# A nanobody against a DUF3606 domain-containing protein

The surface that this nanobody covered on its target, a DUF3606 domain-containing protein, combined acidic and basic helical stretches with neighbouring loops. All structures and binding effects here were computed, not measured, and may be mistaken.

Target sequence: MNWQSITRNWGLTAERLPQRFPHLDSDELRARPRSREELTAEIARRHDLTLQEAERELDDWAFALGAAQKLDRLAG

Starting nanobody, numbered sequentially along the chain: QVQLVESGGGLVQAGGSLRLSCAASRRIFRRSIIAWFRQAPGKEREFVAKIDWKDGSTTYGDSVKGRFTISRDNAEYLVYLQMDSLKPEDTAVYYCAARHRALPYPLNEGYRYWGQGTQVTVSS

At the start, the binder's CDR1 arginines R27 and R31 paired with target E53. CDR3 supplied the other contacts, reaching from target R20 and P22 across H47 and L49 to the helix bearing E53, R56, E57 and D60. Each design made one replacement in the binder's running best.

## CDR3 at the acidic helix

Computed for R112Y: weaker binding to the target. R112 had formed salt bridges with target E57 and D60 and lain against R56. Tyrosine removed the positive charge that suited those carboxylates, and the complex could not be modelled reliably.

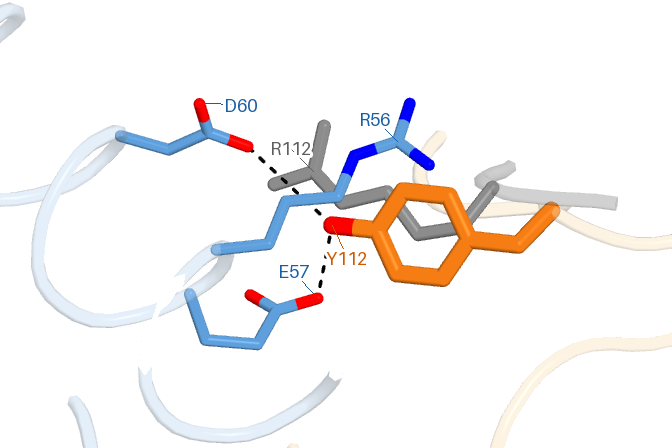
R112Y near target R56, E57 and D60, with the old side chain gray, the new one orange and target residues blue. Dashes in these pictures mark polar contacts in a single prediction; the text goes by what most predictions agree on, which may be fewer bonds.

Under L103P, predicted binding was worse. Leucine had rested against target H47 and E57. Proline is shorter and restricts the backbone, so it may have filled this space poorly, though no dependable pose emerged to show it.

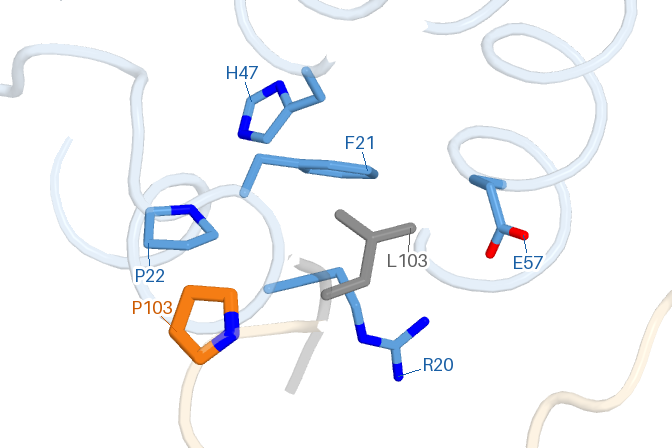
L103P laid onto the earlier pose, with target R20, F21, P22, H47 and E57.

Variant R112L was modelled as a compromised binder, with an uncertain placement. Like tyrosine, leucine could not reproduce the salt bridges to target E57 and D60, suggesting that nonpolar bulk was no substitute for charge.

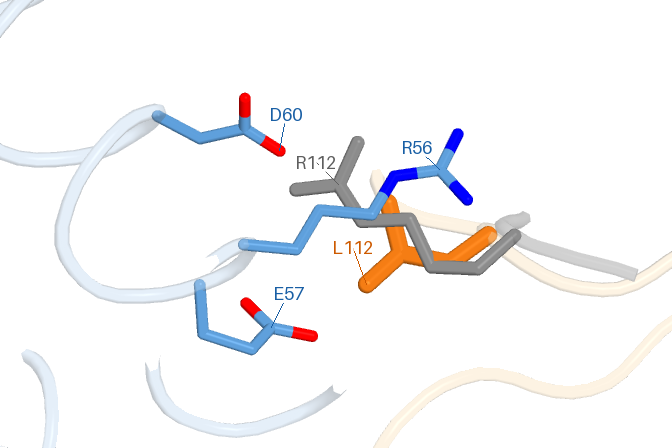
R112L beside target R56, E57 and D60.

## The margins of the interface

L107D appeared favorable to predicted binding and became the running best. Neither leucine nor aspartate touched the target consistently. Elsewhere, binder Y105 gained a hydrogen bond to target R20, while Y113 stopped packing against E53 but kept its hydrogen bond. The benefit may have been indirect, through the loop's shape or charge.

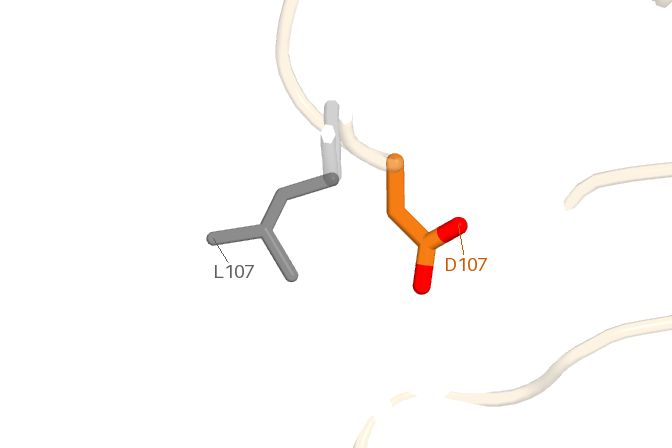
L107D, with no target residue near enough to draw.

R31L vs. the running best: about equivalent in predicted binding, and not carried forward. A salt bridge with target E53 gave way to packing against D48. Either the new contact compensated, or the bridge mattered little while binder R27 also paired with E53.

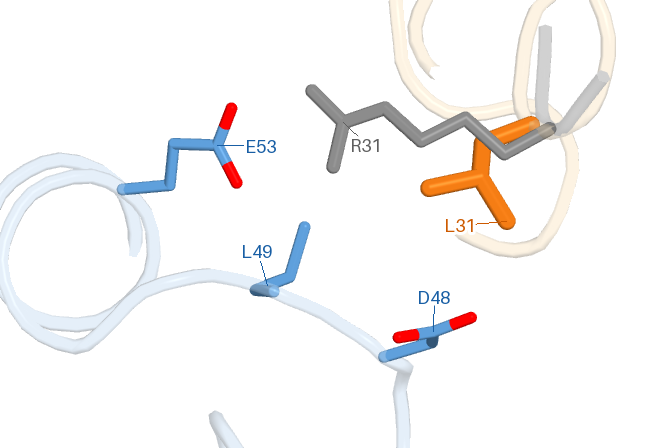
R31L with target D48, L49 and E53.

## CDR3 from the helix to the R20–P22 stretch

In our computational screen, L103Y was predicted to weaken binding greatly. Leucine's contacts with target H47 and E57 gave way to an unresolved pose. With proline also disfavored, the site seemed to need leucine's size and shape; a tyrosine ring may have crowded it.

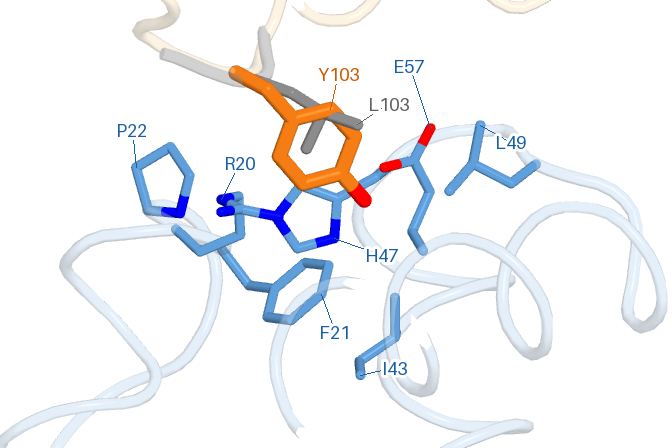
L103Y laid onto the earlier pose, with target R20, F21, P22, I43, H47, L49 and E57.

Computed for Y113F: much weaker binding. Phenylalanine lacks only the hydroxyl, the group suited to tyrosine's hydrogen bond with target E53. That bond was probably important, although the variant gave no trustworthy structure to confirm it.

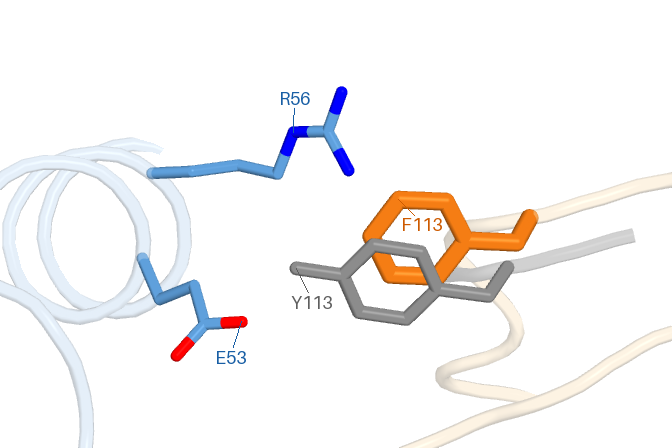
Y113F near target E53 and R56.

Under P104I, predicted binding was far better, and this design became the running best. Proline had lain against target R20 and P22. Isoleucine packed against Q19 and P22, and its backbone hydrogen-bonded to R20, including to that residue's backbone. Binder Y105 lost its own bond to R20. Replacing proline frees a backbone NH, which plausibly helped alongside the branched, nonpolar side chain.

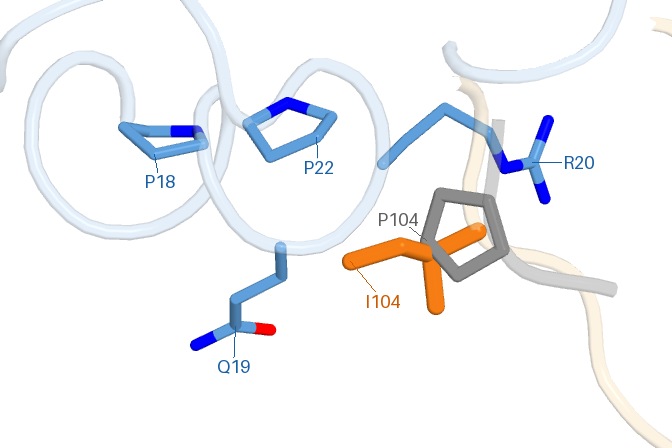
P104I with target P18, Q19, R20 and P22.

Variant I104D was modelled as a severely compromised binder. Aspartate kept the backbone-to-backbone bond with target R20 but lost the other bonding to it and the packing on Q19 and P22. Binder A102 gained contact with target H47 and Y105 regained its bond to R20, while R112 lost its backbone bond to R56. A free NH was apparently insufficient without a nonpolar side chain.

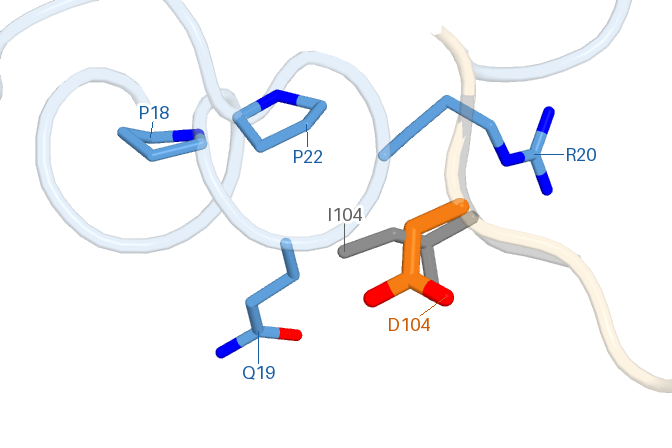
I104D with target P18, Q19, R20 and P22.

Y105R, placed in the running best, appeared strongly unfavorable to predicted binding. Tyrosine had lain against target R20 and hydrogen-bonded to E57. Arginine kept the packing and formed salt bridges with E57 and D60, but set its positive charge beside R20. Binder R112 also lost its backbone bond to R56. Repulsion and the missing ring may have outweighed the new bridges.

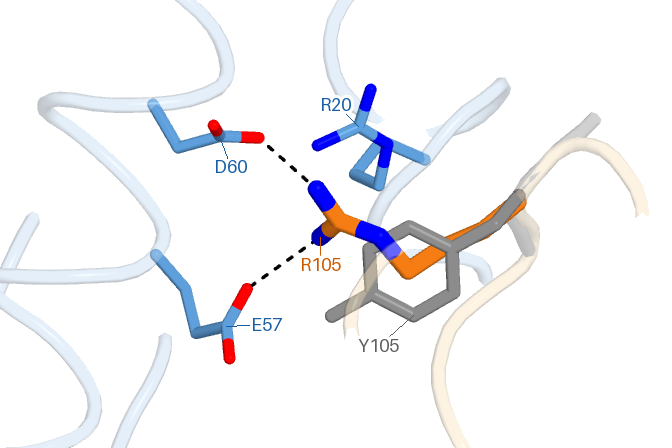
Y105R among target R20, E57 and D60.

## Around the target's H47 loop and neighbouring helix

H100P vs. the running best: stronger in prediction, so it was carried forward. Proline kept histidine's contact with target L49 but gave up a hydrogen bond to the H47 backbone. Binder A102 now touched H47, and L103 reached R20 and L49, while I104 lost contact with Q19 and R112 its backbone bond to R56. Proline may have stiffened CDR3 in a shape that seated L103 more snugly.

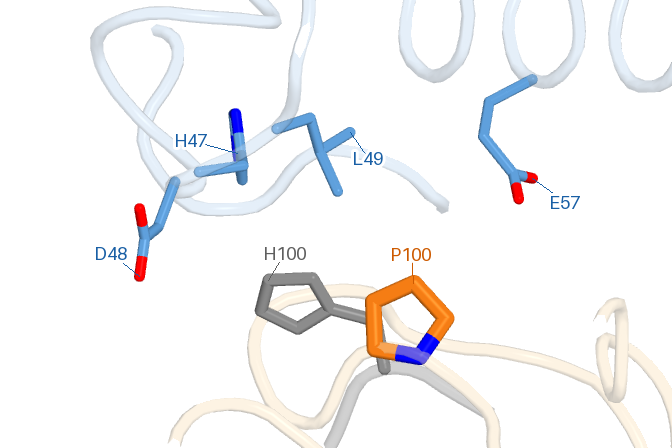
H100P with target H47, D48, L49 and E57.

In our screen, R112Y in this newer background was predicted to weaken binding greatly. Tyrosine lay against target R56 and E57 and hydrogen-bonded to D60, and binder I104 regained contact with Q19. These contacts apparently could not replace the salt bridges, even though arginine had sat near the like charges of R20 and R56.

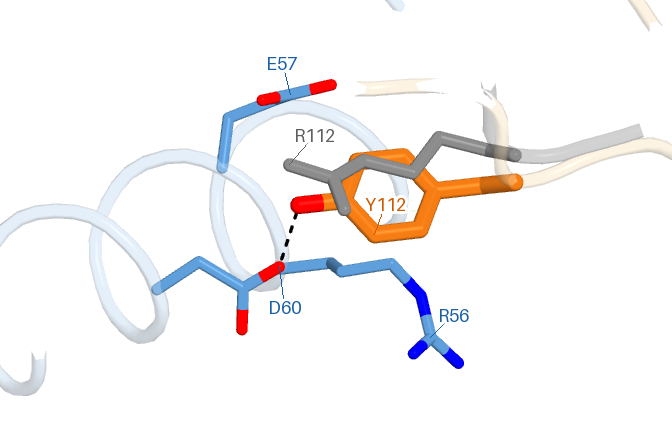
R112Y against target R56, E57 and D60.

Computed for A102M: essentially unaltered binding. Methionine kept alanine's contact with target H47 and extended to H23. There seemed to be room for a longer side chain but little reward, and alanine stayed.

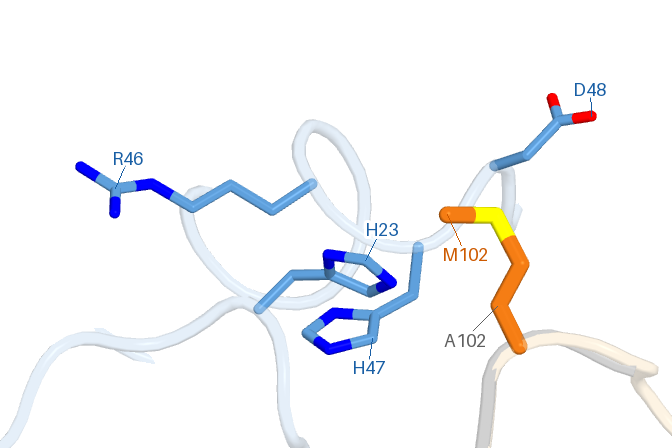
A102M with target H23, R46, H47 and D48.

Under A102S, predicted binding was also about the same, so alanine was retained. Serine touched target H47 and added a hydrogen bond to its backbone. Such a bond can merely replace one with water, which may explain the lack of gain.

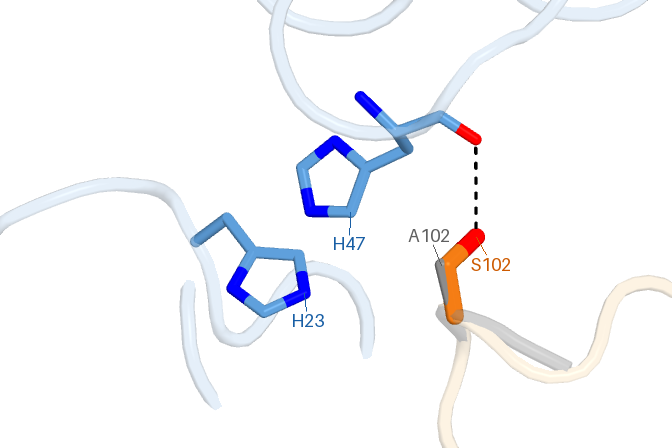
A102S beside target H23 and H47.

## CDR1 and the charged surface

Variant I28N was modelled as a poorer binder. Both side chains only grazed target E53. Binder R31 gained packing and a hydrogen bond at target D48, while L103 lost contact with R20 and Y105 its packing on E57. The direct contacts did not explain the decline; isoleucine may have supported the loops' arrangement.

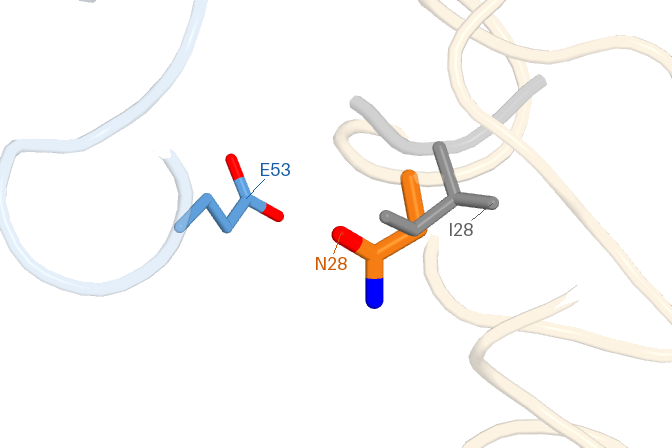
I28N near target E53.

Y105E appeared strongly unfavorable to predicted binding. Glutamate formed a salt bridge with target R20, but faced the like charge of E57, which tyrosine had packed against and hydrogen-bonded to. Binder I104 gained packing on Q19 and R20, while L103 lost R20 and L49. As with arginine, a charge here seemed to satisfy one neighbour and repel another.

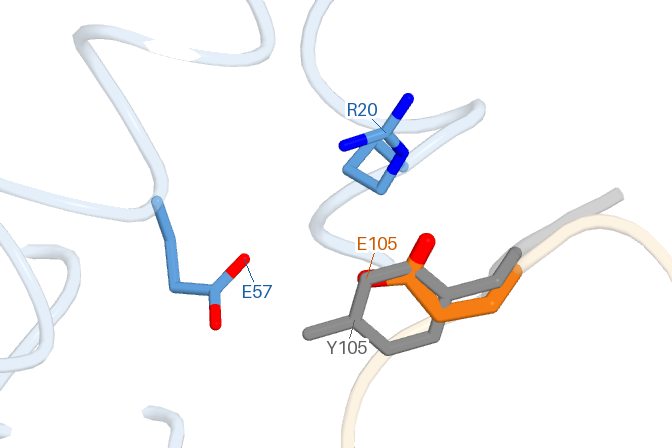
Y105E with target R20 and E57.

## What the target favored

The best design combined L107D, P104I and H100P. Its predicted binding was far better than the starting nanobody's, and its interface was modelled with confidence.

Its sequence: QVQLVESGGGLVQAGGSLRLSCAASRRIFRRSIIAWFRQAPGKEREFVAKIDWKDGSTTYGDSVKGRFTISRDNAEYLVYLQMDSLKPEDTAVYYCAARPRALIYPDNEGYRYWGQGTQVTVSS

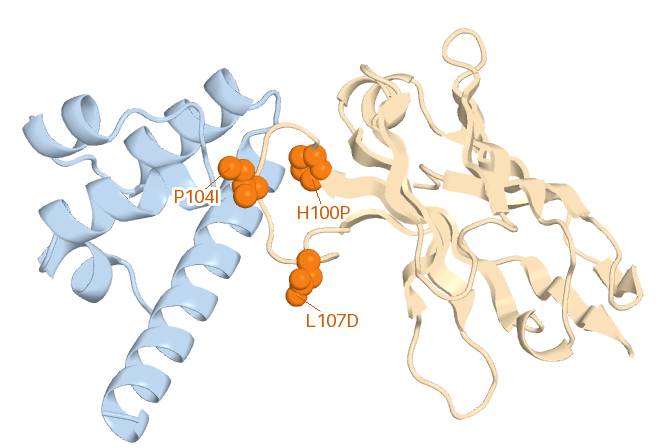
The whole final complex, with the target pale blue, the binder pale orange and side chains differing from the start as orange spheres.

The predictions favored an interface carried by CDR3. On the charged helix, they preferred arginine at binder position 112, paired with target E57 and D60, and tyrosine at 113, hydrogen-bonded to E53. Position 105 suited a neutral tyrosine between target R20 and E57. Leucine at 103 fitted among target R20, F21, H47, L49 and E57, while isoleucine at 104 combined packing on P22 with backbone bonding to R20. Proline at 100 and aspartate at 107 seemed to help indirectly, and isoleucine was preferred to asparagine at 28. Positions 31 and 102 tolerated the replacements tried.

The predictions argued against removing the charge at 112 or the hydroxyl at 113, placing proline or tyrosine at 103, and introducing aspartate at 104 or either charge at 105. A new salt bridge brought no predicted benefit when it also placed a like charge next door.